Single changes to a minibinder against an inorganic diphosphatase

The target was the inorganic diphosphatase of Adhaeribacter aerolatus.

Target sequence: MVAGCKTDYQHLPTFSEQKQLQVVILTPAGSNHPQAYDAQKKTFVNMQDAGLPASIKFLPAPANLGFIPSTALKNAETAESYPLQALVLAESVATGTVVEVIPIGTLTLQIADETNYVIVTIPAKPSEQVVAAATLAELKTKYPAAKEIIQQWFLHHNPNQKARLGGWHDEKYTEDLIRRWLE

Starting binder sequence: NREERAVEKFAALARRLAEKYSSGVVFRLMREYMLEILNNLGNRGERRRLRRRLRRILRRALREARR

The two are predicted to dock like this:
């Protein structure tokens, strides 16, 4: 490694040394400035700077958006791939922070006849948890309003998507999804 | 016509972005513009055809930028 080398966030381990799932934060909670990660240049990119203002005409993100490193969900039609998307239910966390998480479920959406996945997680550290629900069942029973807020945000935050609800899926589905798309 | 103008603008932007960003970022950025075009110009049957056309243009722009 040469001084000034940038971290390769896309190829960080999917699981930490403590065997906890990791998420790289792209867009902090409350931000209306969506971020992407350019894995070749190893830099975080503000999507608005690309000449297509991606200003959301809806509420800012209700929690932190990121990706699961060393995963690659493949689009069969294009052969393009991108990491699995995750939501981390916590206070705002800066872009590029790596958070250890507990996956509690998967929200699926139908957008342009394609299934899109959001892996919903909480921080592994109890002191960082704002929603003390480690399973989908707990989220449904203890925090039904949080589940509904998450769902409605993803359905409506981008008017061009015309998203339809696919469903909510439990921890087992979520584990299988992550395993399927491990690099 | 309106489709050809939209396609030309799409292609020009794809080429510009492909020179600056890697393919993953370009695909993510151009997906938003593609959805806008499909919503404004395509009915259900035409949306599938137009989507394929736009994806081909995007792939070409990315291949050319690697050269």
């Amino acid at each position: 490694m040469v001084a000034g080398c940038k971290t390769d966030y896309q190829h960080l381990p999917t699981f930490s040394e403590q065997k906890q799932l990791q998420v790289v934060i792209l867009t902090p909670a409350g931000s209306n400035h969506p971020q992407a990660y350019d894995a070749q240049k190893k830099t975080f990119v503000n999507m608005q700077d690309a000449g297509l203002p991606a200003s959301i005409k809806f509420l800012p993100a209700p929690a932190n958006l990121g990706f699961i490193p060393s995963t690659a969900l493949k689009n069969a039609e294009t052969a393009e791939s991108y990491p699995l998307q995750a939501l981390v239910l916590a206070e705002s966390v800066a872009t590029g922070t790596v958070v250890e998480v507990i996956p509690i479920g998967t929200l699926t959406l139908q957008i342009a006849d394609e299934t899109n996945y959001v892996i919903v997680t909480i921080p592994a550290k109890p002191s960082e948890q704002v929603v003390a629900a480690a399973t989908l069942a707990e989220l449904k029973t203890k925090y039904p309003a949080a589940k509904e807020i998450i769902q409605q945000w993803f359905l409506h935050h981008n008017p061009n998507q015309k998203a339809r609800l696919g469903g909510w899926h439990d921890e087992k589905y979520t584990e299988d999804l992550i395993r399927r798309w491990l690099e | 016509n309106r489709e050809e103008r939209a396609v030309e603008k799409f292609a020009a932007l794809a080429r510009r972005l492909a020179e600056k960003y890697s393919s993953g970022v370009v695909f993510r950025l151009m997906r938003e513009y593609m959805l806008e075009i499909l919503n404004n110009l395509g009915n259900r049957g035409e949306r599938r055809r137009l989507r394929r056309r736009l994806r081909r243009i995007l792939r070409r722009a990315l291949r050319e930028a690697r050269r």

All structures and outcomes here were computed by a predictive model, and none has been tested by experiment.

In the first trial, changing Tyr21 to Trp probably impaired binding, going by the prediction. The tyrosine sat in the loop after the binder's first helix and rested against the target's Val45 and Ala50. With tryptophan, the model could not place the binder reliably. The larger ring may not have fitted that spot, and the starting design was kept.

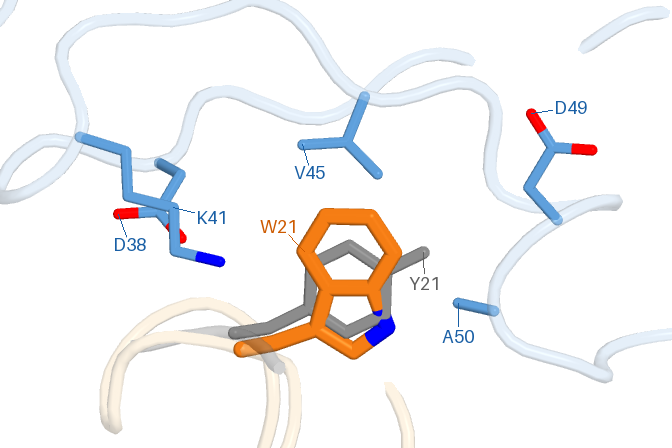
Binder Tyr21 to Trp near target Asp38, Val45 and Ala50, with the old side chain in gray, the new one in orange and target residues in blue. The close-ups each come from a single predicted structure, whose polar contacts are dashed; the text goes by what most predictions agree on, which may be fewer bonds.

Checked by computation, Ser23 to Arg looked like a wash. The serine, at the start of the binder's second helix, had no consistent contact with the target. Arginine reached the target's Glu80 and formed a salt bridge, but an exposed charge pair may barely repay the cost of shedding water and fixing a long side chain. The serine stayed.

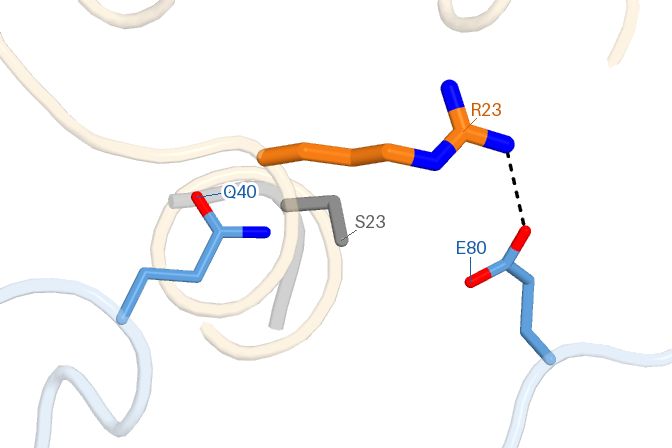
Binder Ser23 to Arg, with target Gln40 and Glu80.

Ser23 to Trp was worth a look, because it greatly weakened predicted binding. The model no longer settled on a bound position, although the serine had no steady contact to lose. Since arginine had been tolerated, the trouble was perhaps a broad, rigid ring that could not bend out of the way. The change was dropped.

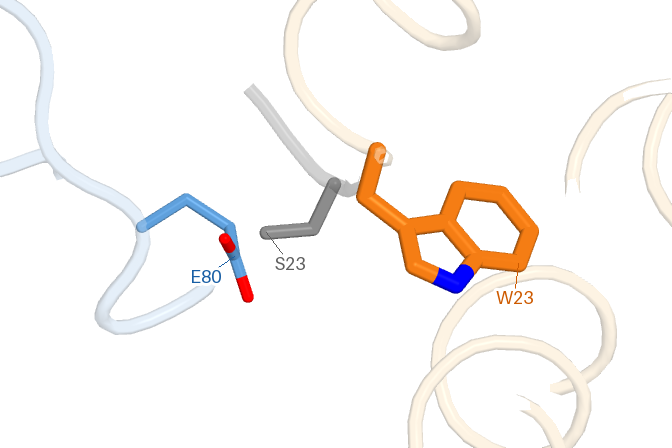
Binder Ser23 to Trp, laid onto the earlier design's pose, with target Glu80.

Glu32 to Gln left predicted engagement comparable to that of the best design so far, still the starting one. This second-helix glutamate had only grazed the target's Gln161. The glutamine version made a backbone hydrogen bond with that residue, while binder Leu29 lost contact with target Ala50. Gain and loss may have cancelled, and the change was not kept.

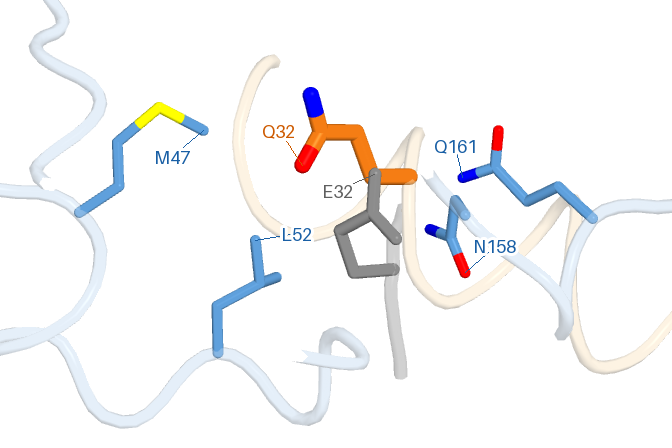
Binder Glu32 to Gln, with target Met47, Asn158 and Gln161.

Ser22 to Lys probably impaired binding in the model. The serine, in the loop between the binder's first two helices, hydrogen-bonded to the target's Asp38 through both side chain and backbone, and lay against target Gln40. Lysine gave no dependable complex, even with an aspartate there to pair with. This suggested that the short hydroxyl's geometry mattered more than opposite charge, and the serine was retained.

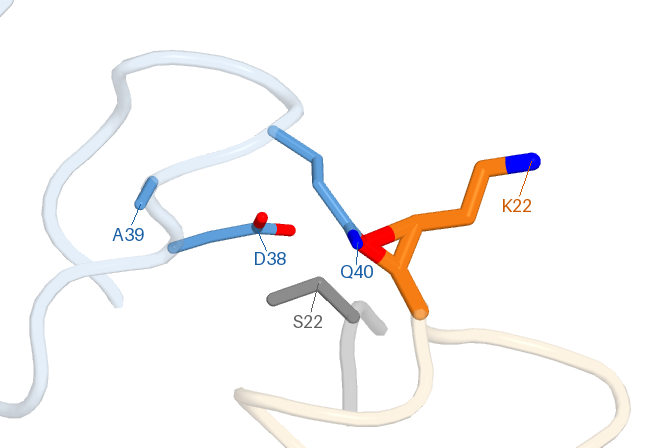
Binder Ser22 to Lys, with target Asp38, Ala39 and Gln40.

On computational testing, Lys20 to Pro looked like a large downgrade. The lysine, at the end of the binder's first helix, had only brushed the target's Lys41, yet with proline the binder's placement became uncertain. Proline lacks a backbone amide hydrogen and restricts the chain, so it may have distorted the turn leading to binder Tyr21 and Ser22. It was discarded.

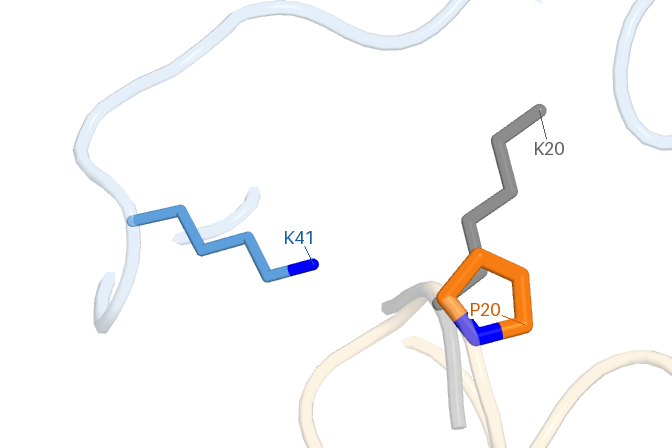
Binder Lys20 to Pro, with target Lys41.

Tyr21 to Phe merited a look, because it did not move predicted binding. Phenylalanine lay against the target's Val45 and Ala50 just as tyrosine had. Taken with the tryptophan result, this implied that the hydroxyl was dispensable and that a single aromatic ring was a suitable size. With nothing gained, the tyrosine stayed.

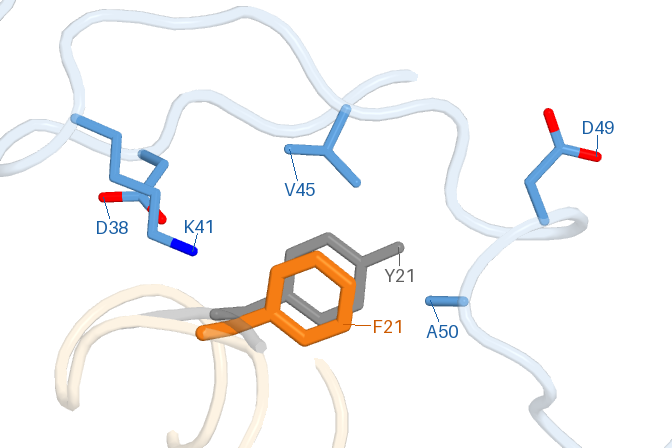
Binder Tyr21 to Phe, with target Asp38, Val45 and Ala50.

With Ser22 to Glu, predicted engagement fell far below that of the best design so far. The hydroxyl that had bonded to the target's Asp38 was gone, and no reliable complex emerged. Repulsion from that aspartate may have contributed, but lysine had also done poorly, so the common cause seemed to be loss of the small hydrogen-bond donor. The change was set aside.

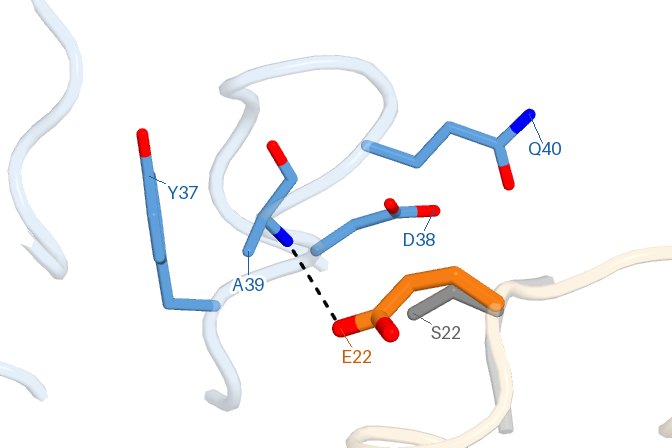
Binder Ser22 to Glu, with target Tyr37, Asp38 and Gln40.

Glu36 to Gln probably improved binding, according to the model. The glutamate, on the binder's second helix, had hardly reached the target's Asn160, whereas glutamine settled against it. Binder Asn39 also gained a hydrogen bond to the backbone of target Ala112, and binder Arg44 came to rest on target Asp113. A neutral amide is easier to bury than a carboxylate, which may have let this end of the binder sit closer. This became the best design so far.

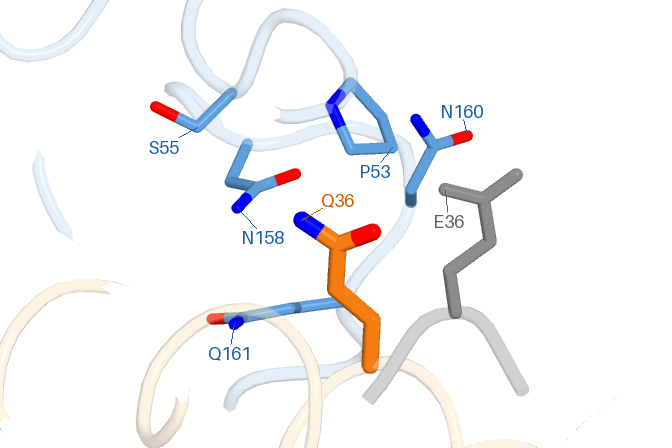
Binder Glu36 to Gln, with target Asn158, Asn160 and Gln161.

Examined in silico, Leu13 to Pro looked like a large downgrade. In the Gln36 design, this leucine in the binder's first helix touched the target's Leu52. With proline, the model found no convincing arrangement of the two chains. A proline in mid-helix probably disturbed the fold as well as removing a hydrophobic contact, and it was not carried forward.

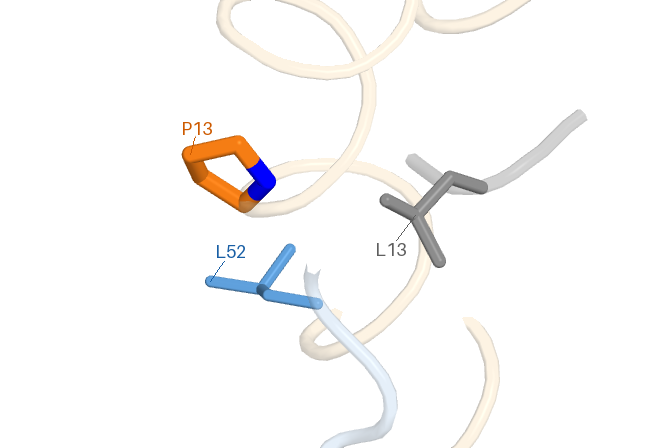
Binder Leu13 to Pro, laid onto the earlier design's pose, with target Leu52.

Leu29 to Met deserved a look, because it improved predicted binding. The leucine, on the second helix, had touched the target's Met47, Ala50 and Leu52, while methionine lay against Met47 and Gln48. Its neighbors shifted too: binder Leu17 moved from target Ala50 to Gln48, binder Tyr21 left Ala50, and binder Leu13 picked it up. The unbranched, flexible side chain may have let this hydrophobic cluster fit the target's loop better. Met29 joined Gln36 in the best design so far.

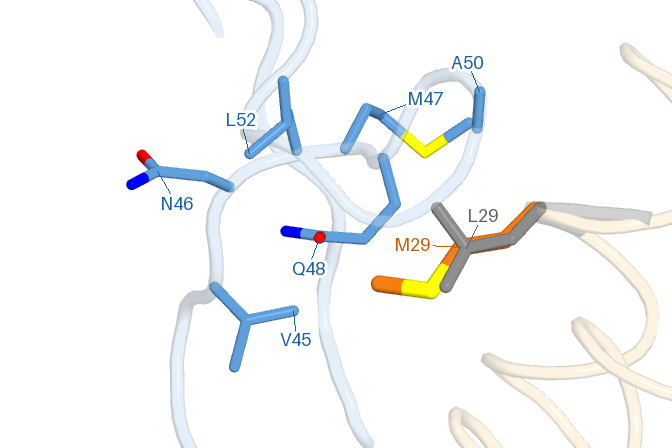
Binder Leu29 to Met, with target Met47, Gln48, Ala50 and Leu52.

After Arg31 to Asn, computed engagement was comparable to that of the best design so far. This second-helix arginine had rested on the target's Tyr82, paired with its Glu114 and hydrogen-bonded to its Asn116, and the short asparagine held none of these. Elsewhere, binder Glu32 switched its hydrogen bond from target Gln161 to Asn158, binder Phe27 and Tyr33 gained contacts, and binder Leu17 and Arg47 lost some. That rearrangement may have compensated, though the contacts did not clearly explain why the loss cost so little. The arginine stayed.

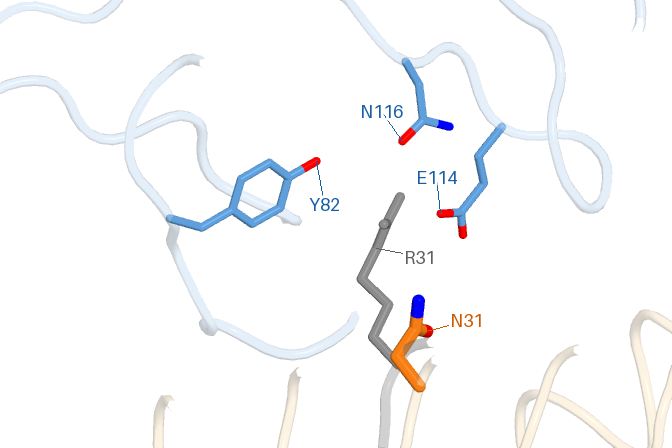
Binder Arg31 to Asn, with target Tyr82, Glu114 and Asn116.

Arg28 to Lys probably made no difference to modelled binding. The arginine, also on the second helix, had leaned on the target's Tyr82, while lysine lay against target Ala36 and Met47. Binder Arg55 gained a salt bridge to target Glu80 as well. Either long, basic side chain seemed able to find a surface here, and the change was not adopted.

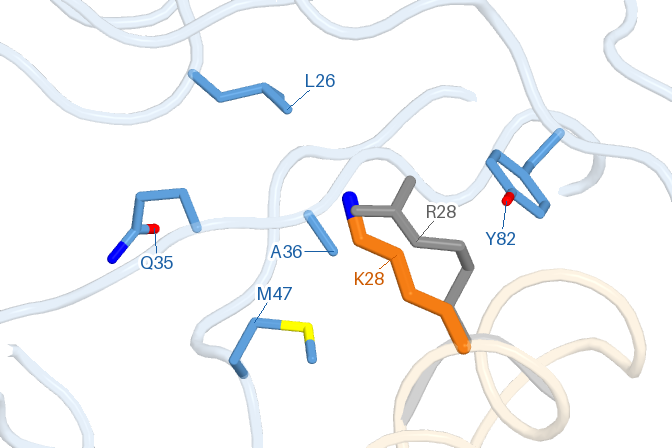
Binder Arg28 to Lys, with target Ala36, Met47 and Tyr82.

Checked by computation, Met34 to Arg looked like a large upgrade. The methionine, midway along the second helix, had made no lasting contact with the target. Arginine lay against the target's Thr78 and formed salt bridges with its Glu80 and Glu114. Binder Arg31 traded target Glu114 for Glu80, and binder Val25 gained contact with target Tyr37. The likely explanation was that a long, positive side chain now sat between the glutamates of an acidic patch, where methionine had offered nothing. Arg34 was added to the best design so far.

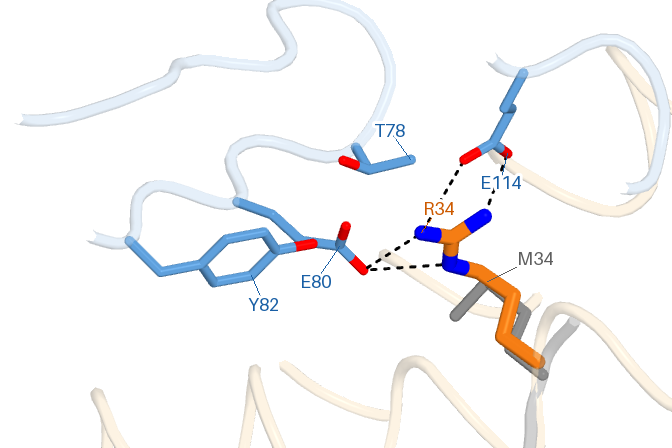
Binder Met34 to Arg, with target Thr78, Glu80 and Glu114.

Arg51 to Asp was worth a look, because it impaired predicted binding. From the binder's third helix, the arginine had lain across the target's Glu77, Thr78 and Glu114, forming salt bridges with both glutamates and a hydrogen bond to the backbone of target Ala112. Aspartate lost all this and put a negative charge close to Glu114. Binder Arg31 swung from target Glu80 back to Glu114, and binder Arg55 paired with Glu80, but these shifts apparently could not replace the lost network. The change was dropped.

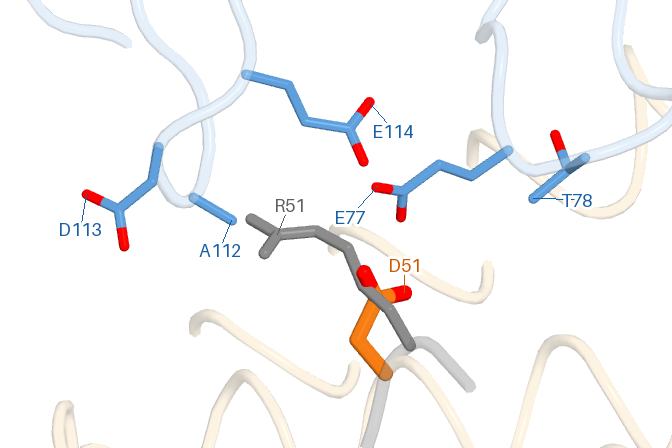
Binder Arg51 to Asp, with target Glu77, Thr78, Ala112 and Glu114.

With Ser22 to Ala, predicted engagement was greatly reduced relative to the best design so far. Alanine removed only the hydroxyl that bonded to the target's Asp38, yet the model could no longer place the binder with any certainty. Because alanine adds neither bulk nor charge, this pointed to the hydroxyl itself as what the lysine and glutamate variants had also been missing. The serine stayed.

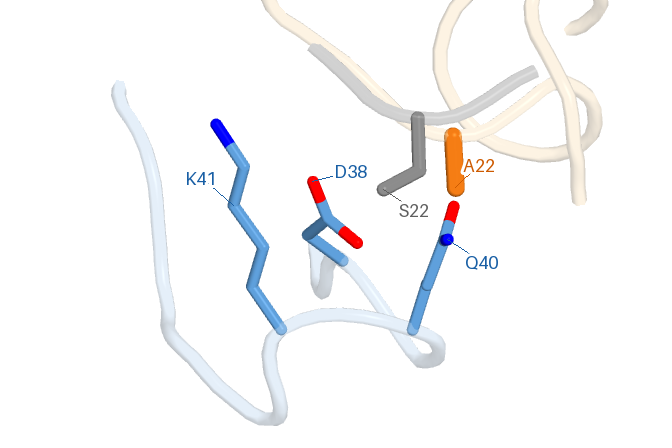
Binder Ser22 to Ala, with target Asp38, Gln40 and Lys41.

Val25 to Arg probably impaired binding severely, by the model's account. The valine, early in the second helix, had nestled against the target's Tyr37 and Asp38. Arginine produced no trustworthy bound arrangement, despite the nearby aspartate. The site was probably too tight for a long, charged side chain, and crowding could have disturbed binder Ser22 on the same aspartate. The valine was kept.

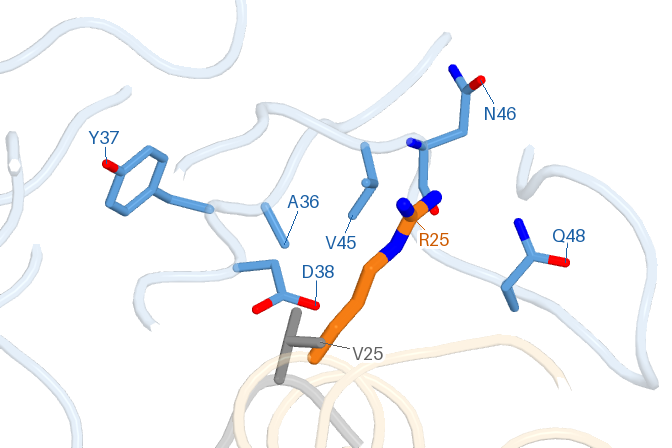
Binder Val25 to Arg, laid onto the earlier design's pose, with target Tyr37, Asp38 and Val45.

Tested in silico, Arg51 to Tyr looked like a large downgrade. Of the arginine's contacts, tyrosine kept only the one with target Thr78. Binder Arg31 again left target Glu80 for Glu114, and binder Val25 lost target Tyr37. Since neutral tyrosine fared even worse than aspartate, the main cost in both cases was probably the loss of the arginine's network, more than any repulsion. The contacts did not settle why tyrosine was the poorer of the two, and it was not kept.

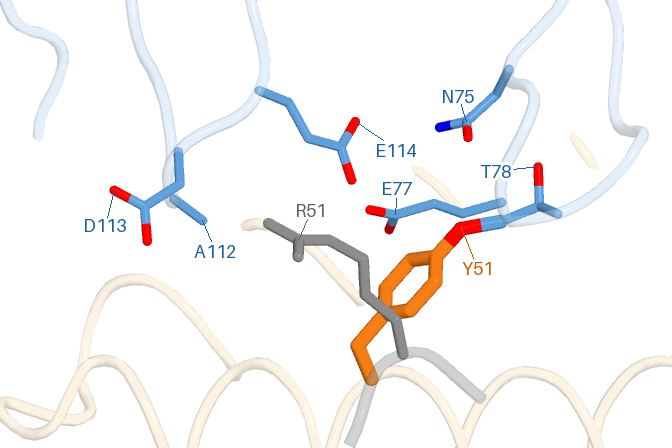
Binder Arg51 to Tyr, with target Glu77, Thr78, Ala112 and Glu114.

The best design overall combined Glu36 to Gln, Leu29 to Met and Met34 to Arg. It was predicted to bind far better than the starting design, with a confidently modelled interface.

Final binder sequence: NREERAVEKFAALARRLAEKYSSGVVFRMMREYRLQILNNLGNRGERRRLRRRLRRILRRALREARR

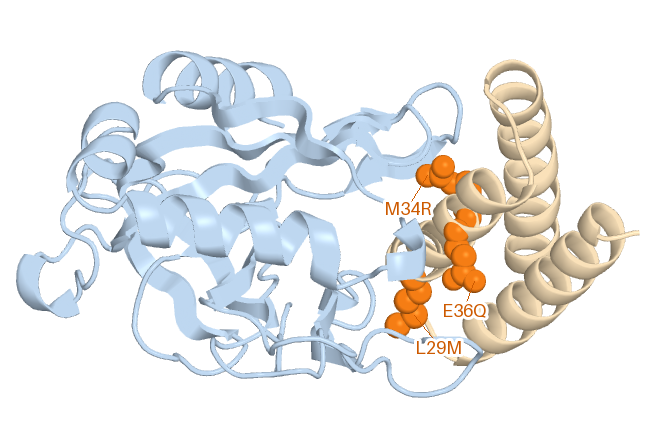
The whole final complex, with the target in pale blue, the binder in pale orange and the side chains at changed positions 29, 34 and 36 as orange spheres.

Against this target, the predictions favored long, positive side chains facing the acidic patch of Glu77, Glu80 and Glu114, above all arginines at binder positions 34 and 51, each reaching between glutamates. Charge alone was not enough, since a salt bridge from binder position 23 added nothing evident and binder Arg31 could be replaced at no clear cost. At the target's Asp38, they favored serine at binder position 22, with the compact valine at 25 close by. The target's stretch from Val45 to Ala50 was best met by a single aromatic ring at binder position 21 and methionine at 29, supported by the binder's Leu13 and Leu17. Beside the target's Asn160, neutral glutamine at binder position 36 did better than glutamate. The changes to avoid in the binder, on these predictions, were proline in the first helix, tryptophan at 21 or 23, arginine at 25, and giving up either the hydroxyl of Ser22 or the charged network of Arg51.